A binding site built largely from β-strands poses a mixed chemical problem: a partner must cover nonpolar side chains while satisfying the backbone groups and polar residues that lie among them. The target here, a bacterial cupin domain-containing protein, presented such a site to a 91-residue minibinder. All structures and binding effects were computed, and none was measured.

Target sequence: MQDSFIKLTDFDKSAIYLTDYSGFSEWERHPAGDELVHVIEGETTLVLLNDGIESKNKLLSGEFLVVPQGVWHRFESPKGLKVLTITPPPTEHSIIKPG

Starting binder sequence: SRRSRRSAAYLRGRMDFLDDDGDFALTFEFDGNDADEDEFRRLFTIILALAALFLQFVFKKPAKIYLSEADYDEGNKILVLPMRDAAKRLA

Computed backbone of the complex, before any changes:
């Protein structure tokens, strides 16, 4: 459940967002470039797909991870998450796990 | 927290803020093996982006980051960026 989604600024070919939510996100990917994910508060398991195989990456407060260009990913954040991202548009979405 | 060594599929790390009696620093610890030249360039870009965002949205005061005073502990892969409250020097 997404409580807020705020664009803070444009940054080069990307935008910087601050997002506050909990639960499980849709699958997303960013075909134009890499995405920086930086957990401000709470925690998440960031799940990335490599040829349909899930890689589960736990991120605690203060931790960051780069999602490579074009890689499908989702946030699993049942305890809540405030996350800062540097995200290149556009974003592709899928409710159903891709692949 | 320390874990068993694994293949580093993704570039990741942790940023922390240190306040030592008005001497501030941002520390960056990166997981995984050394990167090629492109990955190194991305590490530096990540550091600068996170530092800028910290100053603008968390620290919210005038500050300077001193790249020439940066200290890199190659053994632990920790970069320390000293920063100072710009107002405290000449205000």
């Amino acid at each position: 459940m997404q409580d807020s989604f705020i664009k803070l600024t444009d940054f080069d070919k990307s935008a910087i967002y601050l997002t506050d939510y909990s639960g499980f996100s849709e699958w997303e990917r960013h075909p134009a470039g890499d995405e920086l994910v930086h957990v401000i508060e709470g925690e998440t398991t960031l799940v990335l797909l490599n040829d349909g195989i899930e890689s589960k990456n736990k991120l605690l407060s203060g931790e960051f991870l780069v999602v490579p260009q074009g890689v499908w990913h989702r946030f699993e954040s049942p305890k809540g998450l405030k996350v800062l991202t540097i995200t290149p548009p556009p974003t592709e979405h899928s409710i159903i796990k891709p692949g | 927290s320390r874990r068993s060594r694994r293949s580093a599929a993704y570039l990741r790390g942790r940023m922390d803020f240190l306040d030592d009696d008005g001497d501030f620093a941002l520390t960056f610890e990166f997981d995984g093996n050394d990167a090629d030249e492109d990955e190194f360039r991305r590490l530096f870009t990540i550091i600068l982006a996170l530092a800028a965002l910290f100053l603008q949205f968390v620290f919210k005061k005038p500050a300077k980051i001193y790249l020439s005073e940066a200290d890199y502990d190659e053994g632990n892969k920790i970069l320390v960026l000293p920063m100072r409250d710009a107002a405290k020097r000449l205000a």

In the starting model, the binder's first strand and the loop before it paired with the target's backbone from Gly62 to Val66, while its first helix lay across the target's Leu36, Phe64 and Ile86. Each mutant was made from the best design so far, termed the reference, and compared with it.

## Phe28Met

Adding Phe28Met to the binder was predicted to weaken binding. Phe28, in the binder's second strand, had no steady target contact, and the mutant could not be placed with confidence. The ring may have supported the binder's own fold, but the contacts offered no explanation.

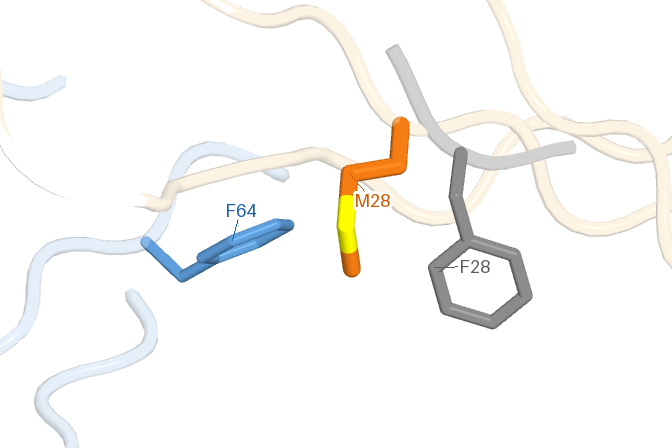
Phe28Met, laid onto the reference pose near target Phe64, with the old side chain in gray, the new in orange and the target in blue. Each close-up shows one of several predicted models, with close polar atoms joined by dashes; the text follows the consensus of the predictions, so the two can differ.

## Tyr10Gln+Phe57Trp

When Tyr10Gln+Phe57Trp was introduced, the computed verdict was severe impairment. The binder's loop residue Tyr10 had rested on target Leu48, Ser55, Asn57, Leu65 and Pro68 and hydrogen-bonded to target Asn50, while its helical Phe57 had touched target Leu8. One ring was removed and the other enlarged, but the mutant's pose was uncertain and neither edit could be blamed alone.

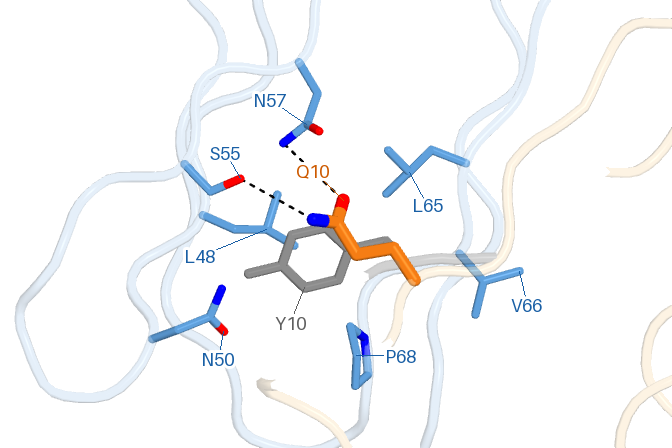
Tyr10Gln among target Leu48, Asn50, Leu65 and Pro68.

## Leu53Ala

Leu53Ala came out behind the reference in the prediction. The helical leucine had covered target Ile16, Leu84 and Ile86. A methyl group plausibly covered less of this nonpolar patch in the starting helix, although no reliable pose was available to confirm it.

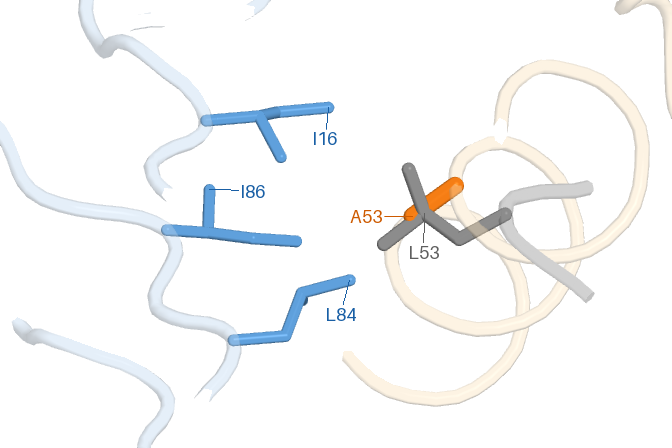
Leu53Ala beside target Ile16, Leu84 and Ile86.

## Gly13Tyr

Adding Gly13Tyr was expected to make binding much weaker. Gly13, in the binder's first strand, had formed a backbone hydrogen bond with target Phe64. The mutant had no dependable pose, so crowding of the paired strands by the large ring remained an inference.

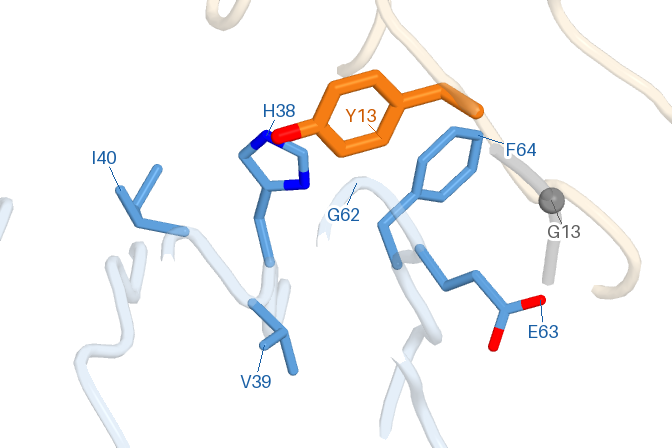
Gly13Tyr, laid onto the reference pose near target His38, Ile40 and Phe64.

## Phe54Thr

With Phe54Thr, the predicted verdict was impairment. This helical position had made no lasting target contact, and the mutant's placement was doubtful. Threonine is β-branched and suits helices poorly, which may have mattered.

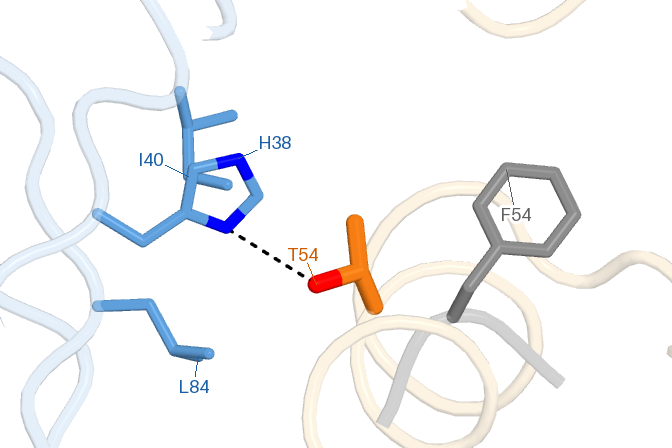
Phe54Thr near target His38, Ile40 and Leu84.

## Leu50Asn+Leu53Ala

Leu50Asn+Leu53Ala was computed to come out far ahead and became the reference. The binder's Leu50 had lain against target Leu36, His38 and Phe64. Asparagine gave up Phe64, kept the other contacts and hydrogen-bonded to His38, while Ala53 still reached target Ile16 and Leu84 but not Ile86.

The surroundings also rearranged. Binder Leu26 and Ile47 replaced Phe30 and Ile46 against target Phe64, binder Phe54 met target His38, and binder Tyr10 left target Ser55. Because Leu53Ala alone had been unfavorable, the gain depended on Leu50Asn, perhaps because its amide gave the imidazole a polar partner. Whether Ala53 helped in this setting was not established.

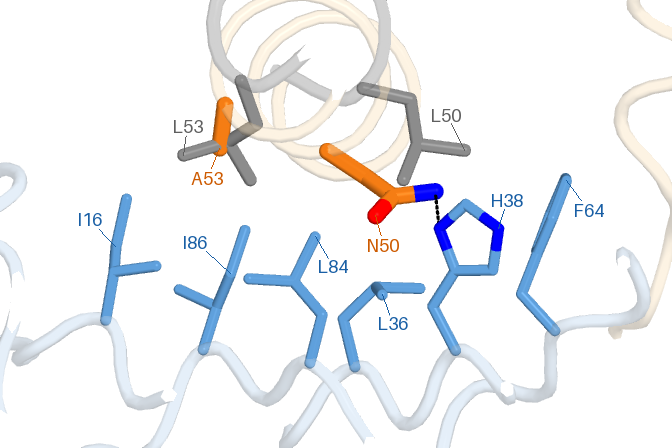
Leu50Asn+Leu53Ala facing target Ile16, Leu36, His38, Phe64, Leu84 and Ile86.

## Ile46Met

Adding Ile46Met was predicted to tighten binding, and the edit was carried forward into a new reference. Isoleucine at this helical position had touched target Leu36, whereas methionine reached target Asp34 as well. Its longer, unbranched chain probably followed the surface more closely.

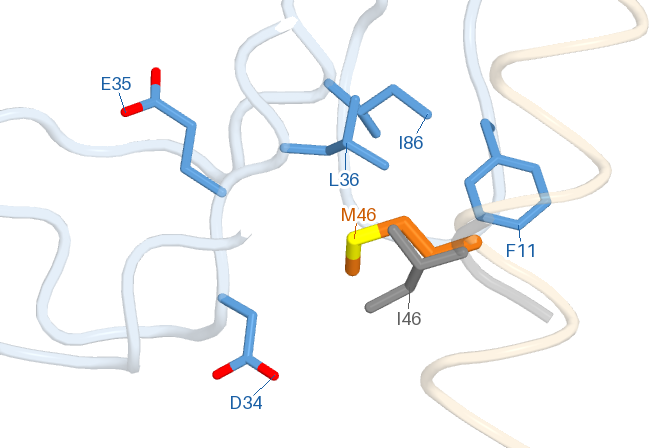
Ile46Met beside target Asp34 and Leu36.

## Phe57His

On introducing Phe57His, the modelled verdict was a large impairment. In the reference, Phe57 lay on target Leu8 and Thr9, but histidine kept only Leu8. The pose shifted, and among other changes binder Leu26 lost target Phe64 and binder Asn50 lost target Leu36. The smaller, more polar ring apparently anchored this end of the helix less well.

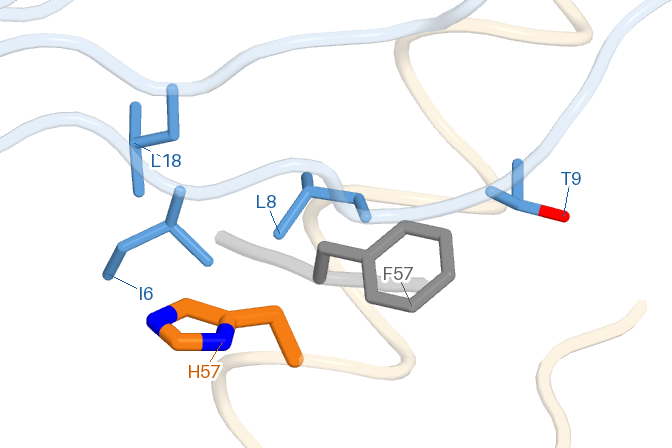
Phe57His beside target Leu8 and Thr9.

## Leu11Phe+Met15Glu

Leu11Phe+Met15Glu fell far behind the reference in the prediction. The binder's new Phe11 preserved leucine's backbone bond and packing with target Val66. In the first strand, Glu15 stayed paired with target Gly62 but exchanged methionine's packing on target His38 for a hydrogen bond. Binder Tyr10 also lost target Pro68. Partly burying a carboxylate may have been costly, though the edits were not separated.

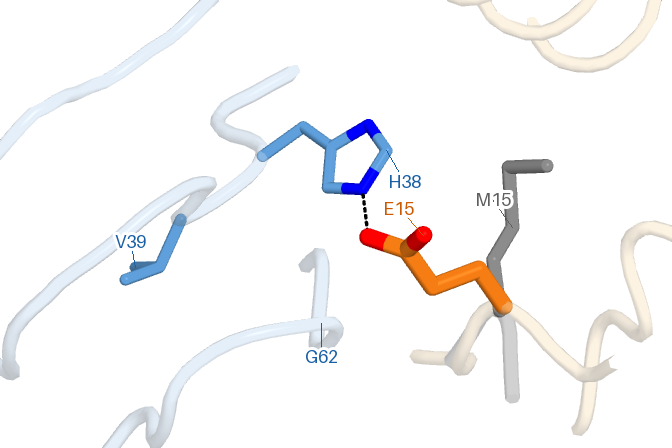
Met15Glu beside target His38 and Gly62.

## Arg2Leu+Phe57Leu

Adding Arg2Leu+Phe57Leu was expected to weaken binding greatly. Binder position 2, in a loop, had no steady contact before or after. Leu57 retained target Leu8 and traded Thr9 for Leu18, while binder Met46 lost target Asp34. Removal of the phenyl ring seemed the likelier cause, given the histidine result, but it was not isolated.

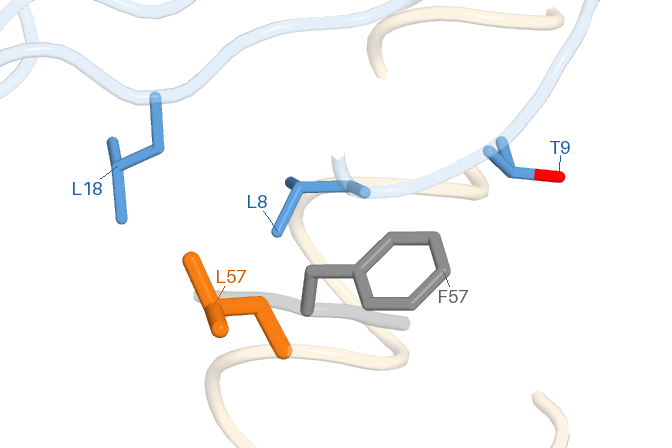
Phe57Leu near target Leu8, Thr9 and Leu18.

## Tyr10Asn+Phe57Ile

For Tyr10Asn+Phe57Ile, the computed verdict was marked impairment. Asn10 kept none of tyrosine's contacts with target Leu48, Asn50, Leu65 and Pro68, presumably being too short to span them. Ile57 held target Leu8 but lost Thr9. Either edit, or both, could have been responsible.

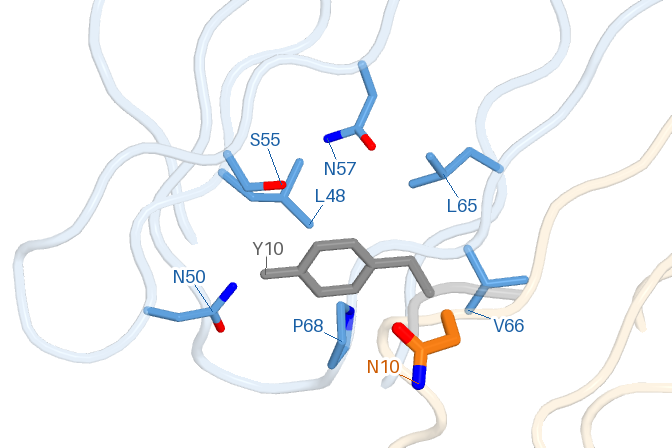
Tyr10Asn among target Leu48, Asn50, Leu65 and Pro68.

## Ser7Glu+Ile47Val

Ser7Glu+Ile47Val was predicted to trail the reference by a wide margin. Neither residue at binder loop position 7 engaged the target steadily. In the helix, Ile47 had reached target Phe64, whereas valine, one carbon smaller, did not. That loss offered a plausible explanation, although the added charge could also have contributed.

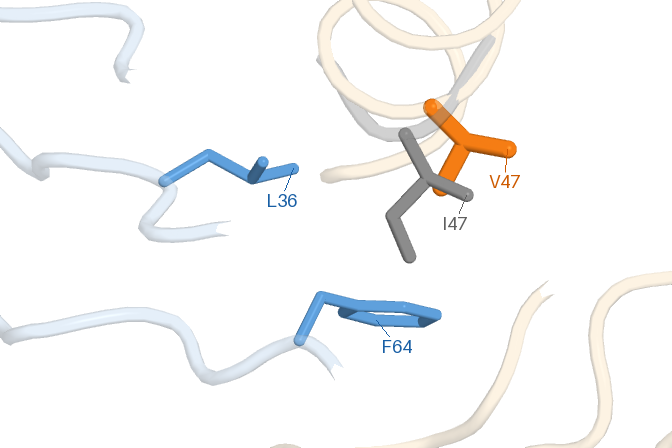
Ile47Val near target Leu36 and Phe64.

## Leu11Ile

Adding Leu11Ile made essentially no difference to predicted binding, and the reference was retained. Isoleucine preserved both the backbone bond and the packing with target Val66, which binder Met46 now touched too. This loop position seemingly tolerated a change in branching.

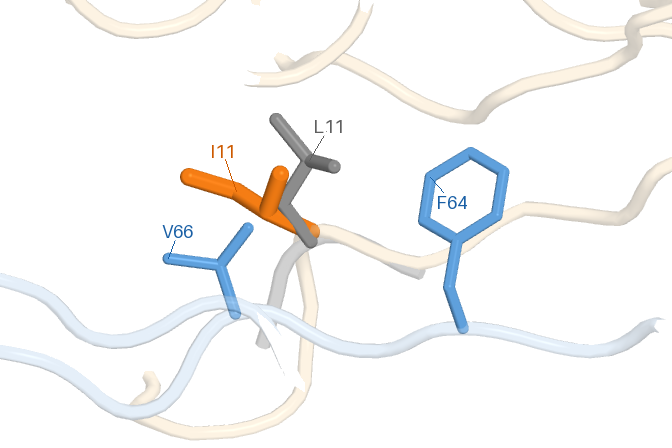
Leu11Ile beside target Phe64 and Val66.

## Phe28Trp+Ala49Gly

When Phe28Trp+Ala49Gly was introduced, the predicted verdict was impairment. Binder Phe28 now rested on target Phe64, and tryptophan did likewise. Ala49 had packed against target Phe11, but glycine only grazed Phe11 and Ile86, and binder Thr45 lost Phe11 too. A looser helix or a poorly accommodated indole could each have accounted for the result.

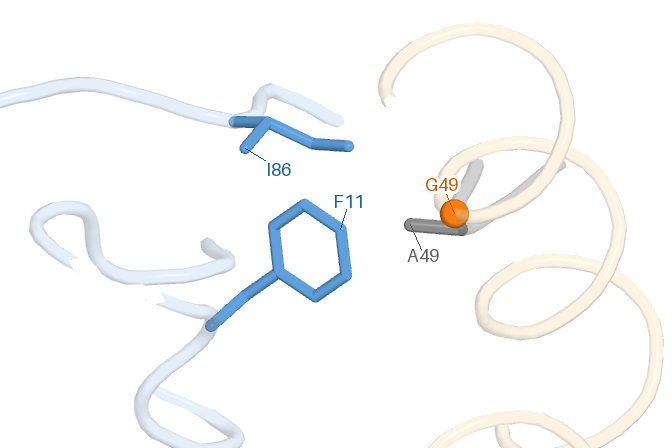
Ala49Gly near target Phe11 and Ile86.

## Arg2Lys

Arg2Lys came out about level with the reference in the computation and was not adopted. The edit conserved the positive charge of a binder loop residue that made no persistent target contact in either form.

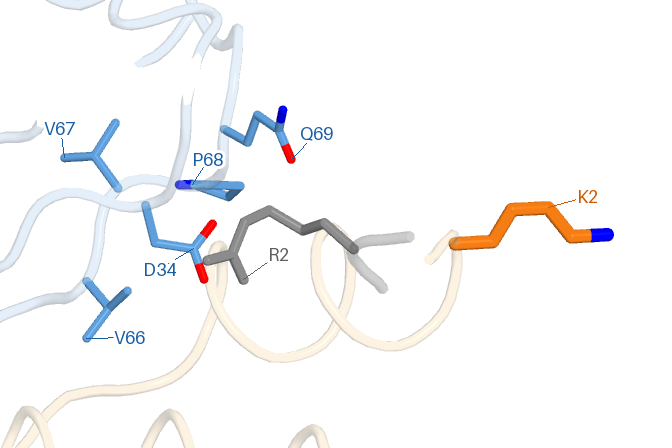
Arg2Lys with target Asp34, Pro68 and Gln69.

## Asn50His

Adding Asn50His to the binder was predicted to make binding much weaker. Histidine kept the packing on target Leu36 and His38 and the hydrogen bond to His38, and it added target Phe64, while binder Thr45 lost target Phe11. The hydrogen bond alone was therefore insufficient. Both leucine and histidine reached Phe64 and fared worse than asparagine, suggesting that a compact side chain let the helix seat better.

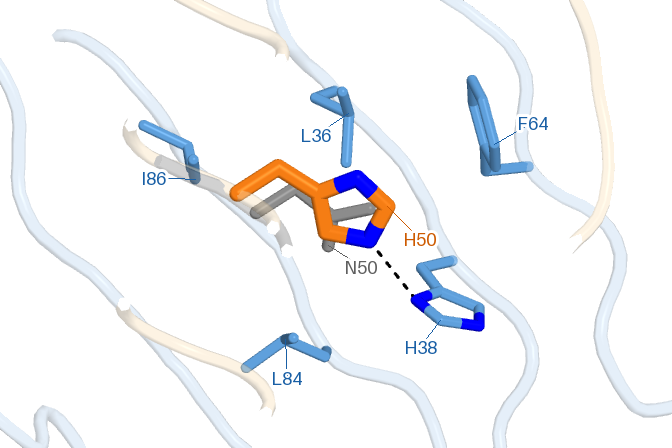
Asn50His among target Leu36, His38 and Phe64.

## What the predictions favored

The best design carried Ile46Met+Leu50Asn+Leu53Ala. It was predicted to bind far better than the starting binder, with a confidently modelled interface.

Final binder sequence: SRRSRRSAAYLRGRMDFLDDDGDFALTFEFDGNDADEDEFRRLFTMILANAAAFLQFVFKKPAKIYLSEADYDEGNKILVLPMRDAAKRLA

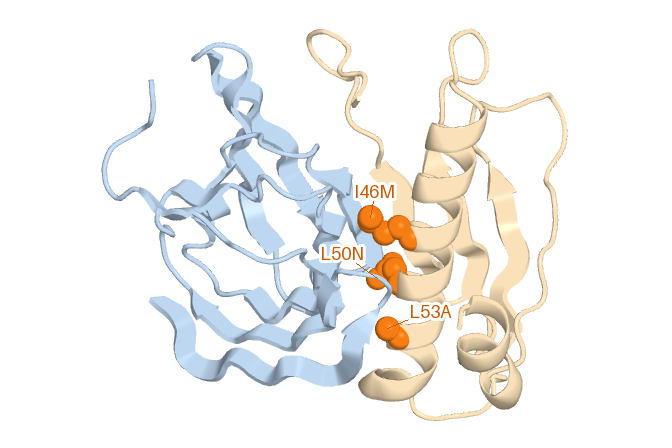
The final complex, with the target in pale blue, the binder in pale orange and the side chains changed from the start as orange spheres.

Along the target's exposed strand, the predictions favored backbone pairing through binder positions 11, 13 and 15, with glycine at 13 and leucine or isoleucine at 11. Tyr10 and Met15 were best left in place, although each was changed only alongside another edit. Binder Arg12 and Arg42 formed salt bridges with target Glu63 and Asp34, respectively, but went untested.

On the binder's helix, the favored arrangement was a compact amide at 50 facing target His38, accompanied by Ala53, with a flexible methionine at 46 over target Asp34 and Leu36, and phenylalanine at 57 on target Leu8 and Thr9. The models also supported keeping binder Phe28 and Phe54 and, less directly, Ile47 against target Phe64 and Ala49 against target Phe11. They argued against bulk at 13, histidine at 50, shortening Leu53 on its own, and replacing the binder's interface rings with smaller or more polar groups.